Interviewer: The target is a DUF4326 domain-containing protein: MKPDITVVNKHHKAVGEYIGRGSPLGNPIPINNEIGDTRTVVIAKYKVWLDQKIADEDPVVCNELNRLAHIVMQDKPLRLVCYCKPQACHGDVIRAVLLKALKDLK

The starting nanobody, numbered sequentially like the target, is: QVQLQESGGGLVQAGGSLRLSCAASGSIEGIYGVGWYRQAPGKQRELVAVIRIRSTDYADSVKGRFTISRDNAKNTVYLQMDSLRPEDTAVYYCNARNLFRPFGGYWGQGTQVTVSS

Predicted complex (target, then binder):
Amino acid sequence: MKPDITVVNKHHKAVGEYIGRGSPLGNPIPINNEIGDTRTVVIAKYKVWLDQKIADEDPVVCNELNRLAHIVMQDKPLRLVCYCKPQACHGDVIRAVLLKALKDLK
Amino acid sequence: QVQLQESGGGLVQAGGSLRLSCAASGSIEGIYGVGWYRQAPGKQRELVAVIRIRSTDYADSVKGRFTISRDNAKNTVYLQMDSLRPEDTAVYYCNARNLFRPFGGYWGQGTQVTVSS
């Protein structure tokens, strides 16, 4: 299986699975507009948050991740829809987590 | 959460056949595999067969005699057990696994299979 997972911007009329604010995988980390690596810091904090939710077996987060993984398991393309692309965002973290989990299925 | 219900166990003579069923209900999205395990008295639970999205695998001791299959319309996994032997006597459990839950997943209550000589 070769997973097809991309993060796409909602403003480009993308059809897919919404991962922004208000969704189960939306980034709960408040944005601090400090100068420098604010985006990098927020994404790193999101990764910690997501990893903790997975470790805690949080049903809201884990059920949504399983639902998204199921799409890929059916050999369907998965489009993770957000408002942030082409810039790096929490969708990139979600994509990486899904790809790693699917690779480890062997 | 997922609930699993095994059925189809019972007493059968050696050489006979049984079909076990594992019916799943609840939040079944993202289940990547369903397996049958068995545990004989005084022994550790062992994997018998597993069905995944595109593959199946069997313990060497049952290969050629047991067949695992799935009916997605009924959310049910079957274990067809042919050419049964007394050593197949055990409690059989089904197990369903998601990618993002603890290893071990969800278990049914078990169904007894007894094979007489």

Designer: Every verdict on binding rests on a predicted interface, with structures and outcomes alike computed rather than measured.

Interviewer: What does V34L/R54K/N98E do to the binder?

Designer: Predicted affinity is about unchanged, so the starting design remains the reference. K54 in CDR2 keeps the positive charge and the salt bridge to target D75. E98 in CDR3 rests against target N66 as asparagine did, and binder position 34 makes no steady contact either way.

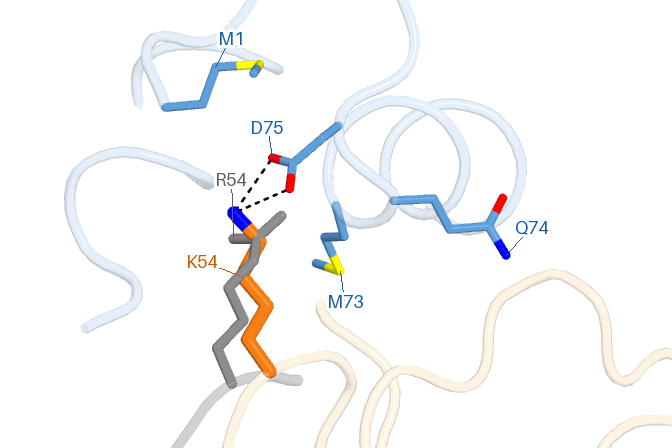
R54K near target M73, Q74 and D75, with the old side chain gray, the new one orange and target residues blue. These views use one predicted model apiece and draw its polar contacts as dashes; the text follows the consensus of the predictions, so the two can differ.

Interviewer: And R54I/F100W/P102S?

Designer: This mutant comes out behind in the prediction, with no reliable placement on the target. Isoleucine cannot form the salt bridge to target D75. Binder F100, in CDR3, occupies a largely hydrophobic pocket of target I54, C62, L65, N66, V97, L98 and A101, where tryptophan may be too bulky. The lost proline could also loosen the loop.

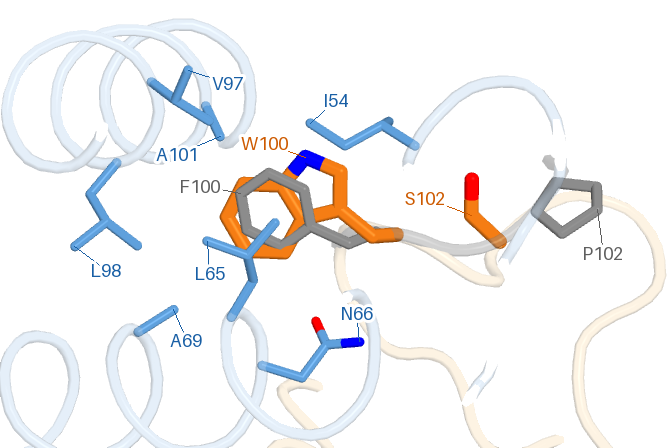
F100W and P102S, with target I54, L65, N66, V97, L98 and A101.

Interviewer: How about G30Y/R52I/R54K?

Designer: The modelled interface improves greatly, making this the reference. In CDR1, glycine only grazed the target, whereas Y30 lays a ring against target N66, R67 and H70. Binder R101 also gains contact with target E57 and P59, including a hydrogen bond to the E57 backbone. Binder I52 and K54 only brush the target, so the tyrosine is a plausible contributor, though it is not isolated.

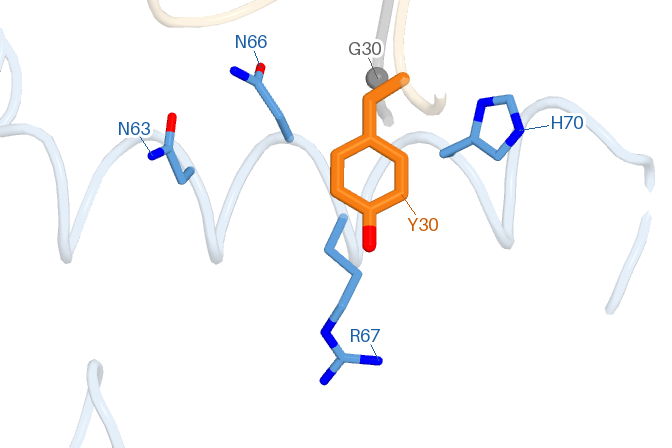
G30Y beside target N63, N66, R67 and H70.

Interviewer: What happens with Y32H/P102Q/F103L?

Designer: Predicted affinity is much lower, and the binding position becomes uncertain. In the reference, binder Y32 lies against target M73 and L105, and binder F103 against target A55 and E57. Both give way to smaller side chains while CDR3 loses its proline, and the effects cannot be separated.

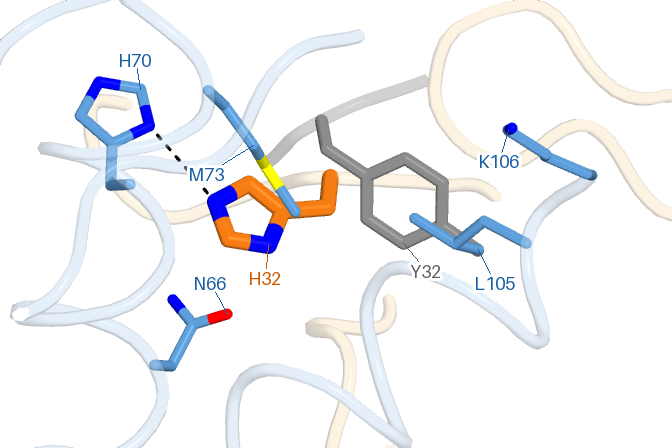
Y32H near target H70, M73 and L105.

Interviewer: And Y30D/F100W/F103Y?

Designer: It falls far behind in the prediction, without a dependable bound structure. Aspartate replaces the ring covering target N66, R67 and H70 with a short, charged group. Tryptophan may again crowd the pocket, but other substitutions accompany it both times.

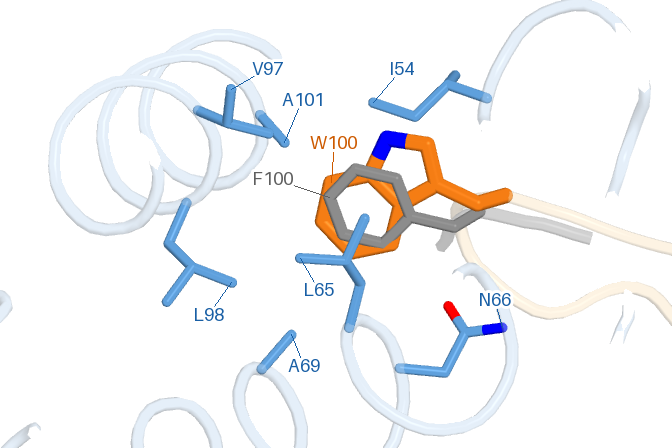
F100W among target I54, L65, N66, V97, L98 and A101.

Interviewer: What about I31M/I53V/F103K?

Designer: Predicted affinity is higher, and all three enter the reference. Binder V53 keeps isoleucine's contact with target M73, while M31 and K103 have no steady partners. Since F103 had touched target A55 and E57, the contacts do not explain the gain. Lysine might suit the acidic surroundings of target E57, but that is conjecture.

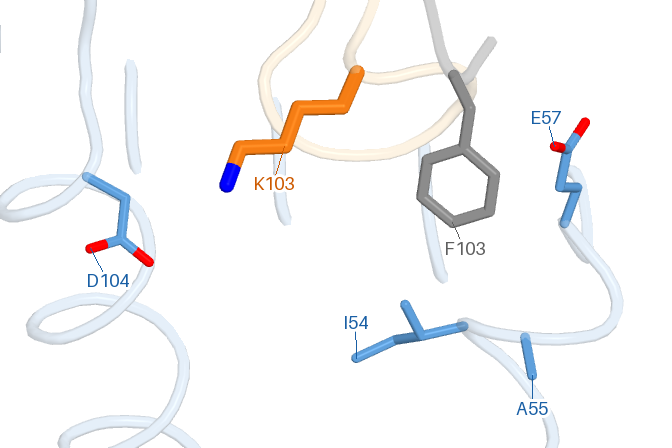
F103K near target I54, A55, E57 and D104.

Interviewer: How does Y32S/G33N/N98D fare?

Designer: The modelled interface deteriorates. Binder S32 still touches target M73 and L105, N33 grazes L105, and D98 adds a hydrogen bond to target N66. Meanwhile, binder R101 trades its bond to the target's E57 backbone for one to N63. Nothing here clearly accounts for the decline.

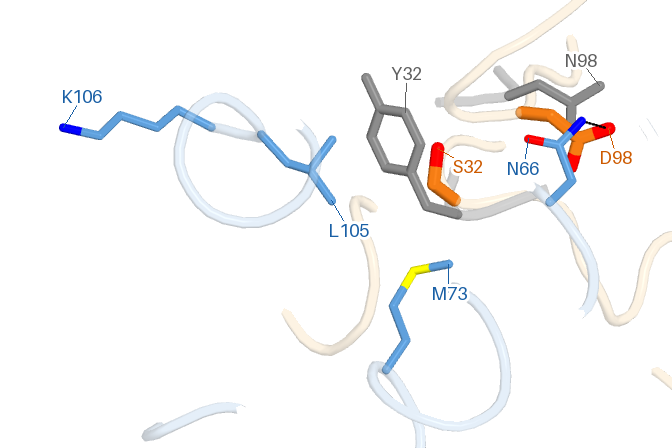
Y32S and N98D, with target N66, M73 and L105.

Interviewer: And Y30P/N98S/L99K?

Designer: Predicted affinity drops sharply, and no convincing complex emerges. Binder L99 sits against target A101, L102 and L105, a nonpolar patch that probably suits lysine poorly. Proline also removes the binder's ring from target R67 and H70, and may distort CDR1.

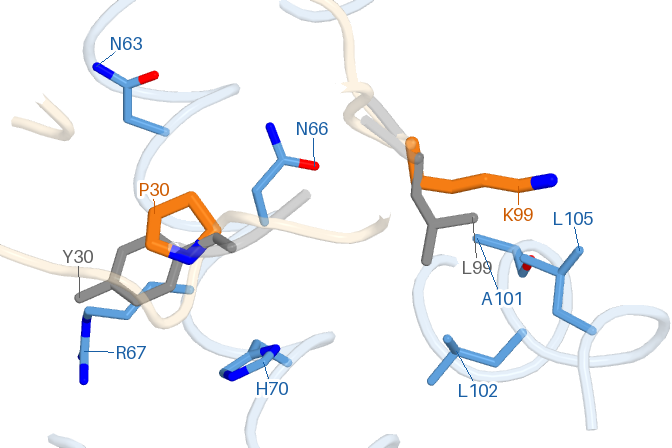
L99K and Y30P, with target N66, R67, H70, A101, L102 and L105.

Interviewer: What comes of E29F/Y30E/F100V?

Designer: The mutant ends up far behind in the prediction, with its placement unresolved. Valine is hydrophobic, but probably too short to fill phenylalanine's pocket. The binder also loses Y30, and a ring at position 29, which only skimmed target H70, does not compensate.

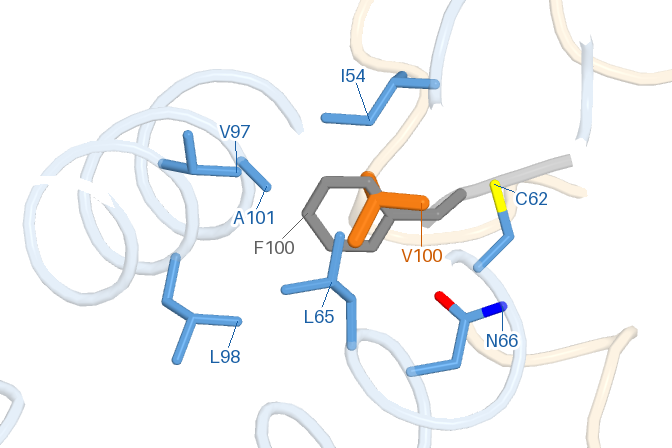
F100V among target I54, C62, L65, V97, L98 and A101.

Interviewer: And E29D/F100Y/R101Y?

Designer: The modelled interface deteriorates badly, despite new hydrogen bonds from binder D29 to target H70, Y100 to the target's V97 backbone, and Y101 to target N66. Y100 keeps the pocket contacts, but burying its hydroxyl may be costly. Y101 loses arginine's charge and its bond to the target's E57 backbone, and binder L99 slips off target L102.

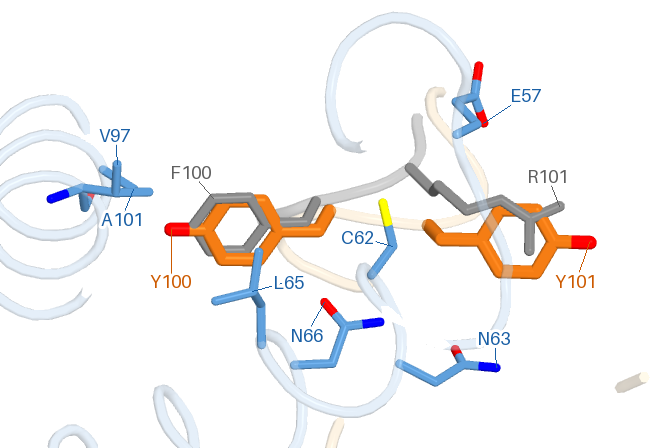
F100Y and R101Y, with target E57, C62, L65, N66 and V97.

Interviewer: What does Y32S/G33N/S55R give?

Designer: It comes out ahead in the prediction and becomes the reference. Binder S32 holds the contacts with target M73 and L105, N33 hydrogen-bonds to the backbone of target K106, and binder I52 now reaches target L105. Binder R55 has no steady contact. The same CDR1 pair fell behind alongside N98D, so its value seems to depend on context.

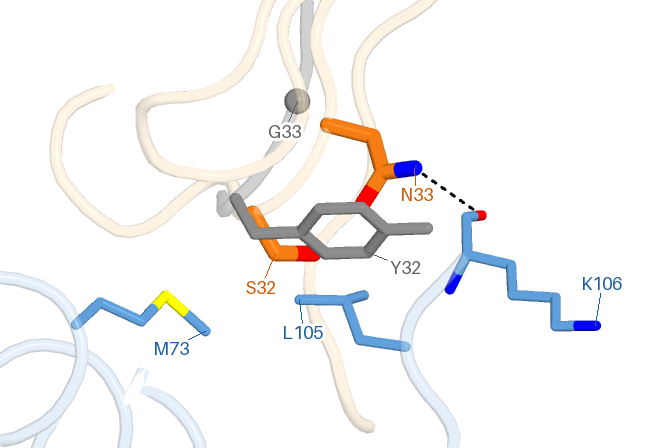
Y32S and G33N beside target M73, L105 and K106.

Interviewer: How about Y30V/I52L/R101N?

Designer: Predicted affinity is far lower, and contact thins at all three binder positions. V30 touches target H70 but not R67, and L52 loses target L105. N101 barely reaches target E57, where the longer arginine bonded to the backbone and also lay along P59 and C62.

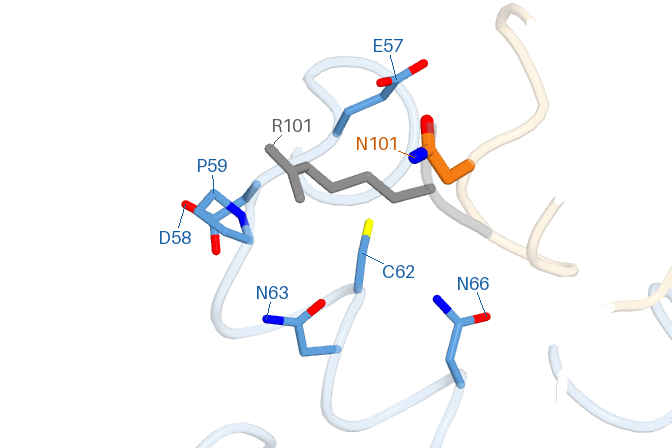
R101N near target E57, P59, C62 and N63.

Interviewer: And Y30T/N33M/F100V?

Designer: The modelled interface deteriorates severely, leaving no trustworthy binding arrangement. Two aromatic contacts shrink together, and valine again probably underfills the pocket. Methionine also lacks the amide with which binder N33 could bond to the target's K106 backbone.

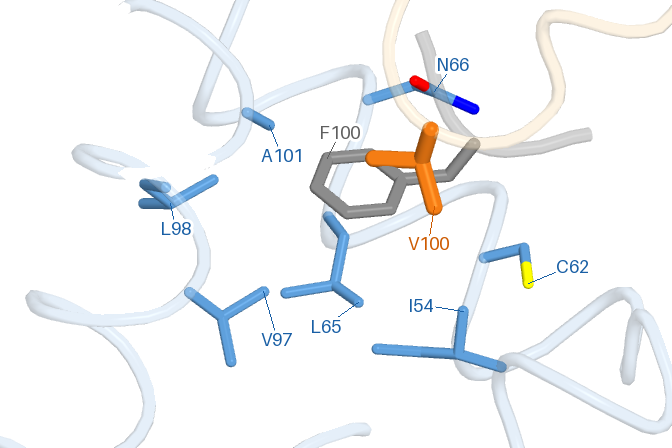
F100V within target I54, C62, L65, N66, V97 and L98.

Interviewer: What about V53A/R97Y/R101W?

Designer: This one trails by a wide margin in the prediction and has no settled position. Alanine offers less surface to target M1 and M73, and two arginines disappear. Binder R97 hardly touched the target, so losing R101 beside the acidic target E57 seems the likelier problem.

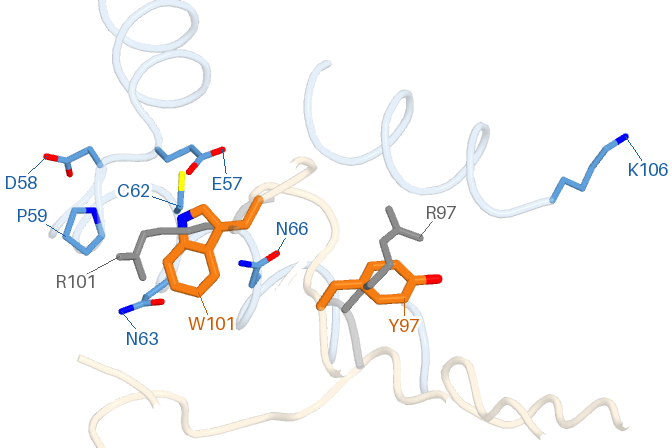
R101W and R97Y, with target E57, P59, C62 and K106.

Interviewer: And Y30Q/R101N/P102Y?

Designer: Predicted affinity is lower. Binder Q30 retains only target H70, N101 retains only target C62, and Y102 grazes target E57 just as proline did. Binder K103 now leans on E57 but loses the backbone hydrogen bond it makes there in the current reference. Shortening positions 30 and 101 again appears to cost coverage.

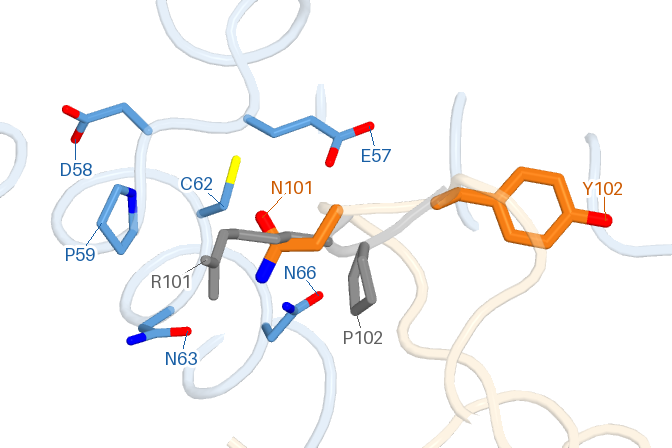
R101N and P102Y near target E57, P59 and C62.

Interviewer: How does V34L/N98D/G105D turn out?

Designer: The modelled interface improves, and this mutant takes over as the reference. Binder D98 hydrogen-bonds to target N66, which asparagine merely touched. Binder Y30 regains N66 and V53 adds target H70 and Q74, although binder E29 loses its bonds to H70. Binder L34 and D105 make no steady contact. N98D also appeared in a mutant that fell behind, so its bond alone guarantees nothing.

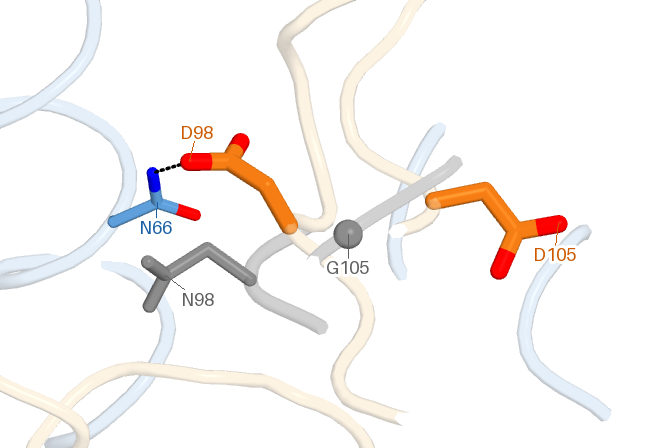
N98D and G105D, with target N66.

Interviewer: And E29N/S32N/L99K?

Designer: Predicted affinity falls steeply. Binder N29 still just skims target H70, while N32 gains a hydrogen bond to target N66. K99 stays against target A101 and L105 and bonds to the D104 backbone, but loses leucine's backbone bond to N66. That loss, with a charge on a nonpolar patch, may outweigh the additions.

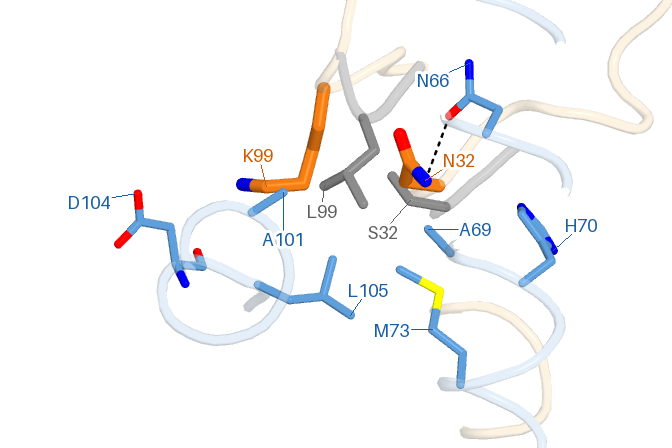
L99K and S32N, with target N66, A101, D104 and L105.

Interviewer: What happens with S32Y/N33A/T56I?

Designer: It comes out behind in the prediction. Binder Y32 contacts target M73 and L105 more fully than serine, but A33 loses a faint touch on L105 and binder V53 leaves target Q74. Binder I56 has no steady partner. These small shifts do not clearly explain the result.

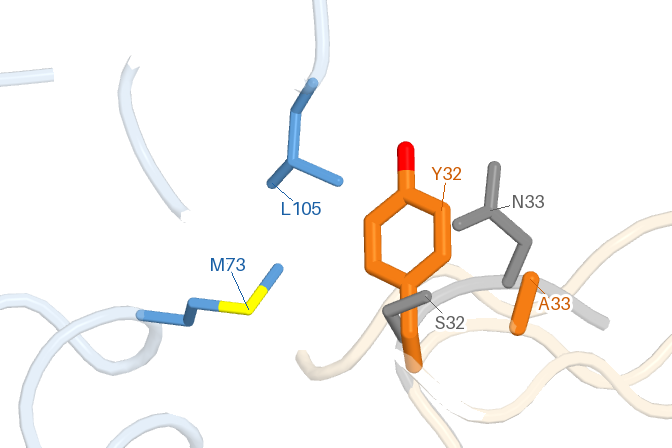
S32Y and N33A beside target M73 and L105.

Interviewer: And E29N/Y30D/R101F?

Designer: The modelled interface deteriorates greatly. Binder N29 only brushes target Q74. D30 hydrogen-bonds to target H70 and Q74 but abandons N66 and R67. F101 covers target E57, P59, C62 and N63, yet lacks arginine's charge and its bond to N63. Binder D98 switches its bond from target N66 to H70, and V53 loses H70 and Q74, suggesting a less favorable seating.

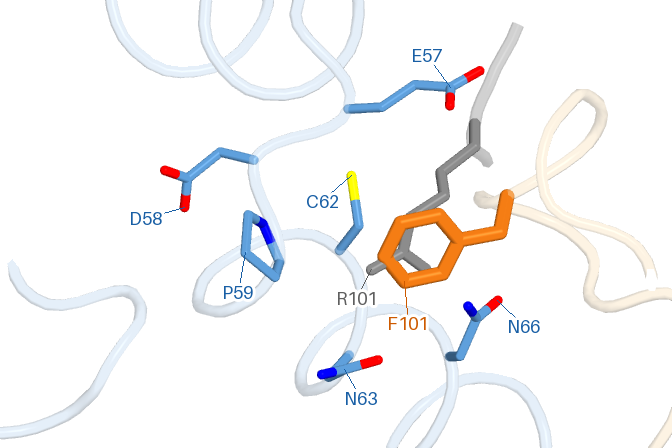
R101F near target E57, P59, C62 and N63.

Interviewer: Which design is best overall?

Designer: The reference reached with V34L/N98D/G105D, which also carries G30Y/R52I/R54K, I31M/I53V/F103K and Y32S/G33N/S55R. Its predicted affinity is far higher than the starting design's, and its interface is modelled with confidence.

Its sequence is: QVQLQESGGGLVQAGGSLRLSCAASGSIEYMSNLGWYRQAPGKQRELVAVIIVKRTDYADSVKGRFTISRDNAKNTVYLQMDSLRPEDTAVYYCNARDLFRPKGDYWGQGTQVTVSS

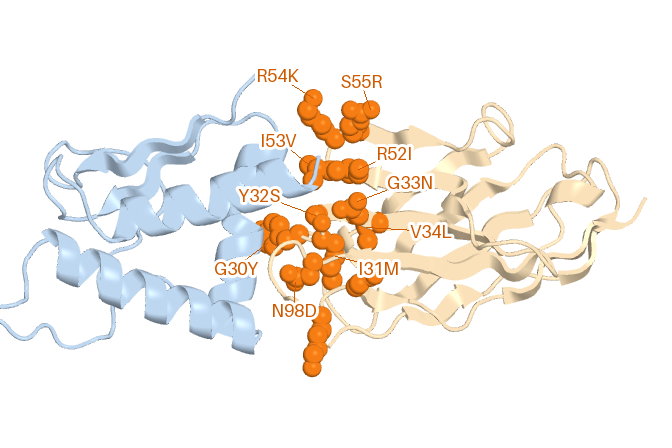
The whole final complex, with the target pale blue, the binder pale orange and side chains that differ from the start as orange spheres.

Interviewer: What does this target want from a binder?

Designer: The predictions favor a hydrophobic CDR3 anchor, with F100 in the pocket around target L65, V97 and L98, and L99 against target A101 and L105. Target N66 is a hub, hydrogen-bonding to binder D98 and the L99 backbone. A long, positive R101 suits target E57, C62 and N63, with binder P102 and K103 also meeting E57.

In CDR1, they favor an aromatic Y30 across target N66, R67 and H70. In CDR2, nonpolar I52 and V53 meet target L105 and M73, respectively, and a positive residue at 54 pairs with target D75.

They disfavor resizing F100 or adding a hydroxyl to it, putting lysine at 99, and replacing Y30 or R101. Every mutant with such a change falls behind in the prediction, though always alongside other substitutions. Extra hydrogen bonds do not appear to make up for disturbing these positions.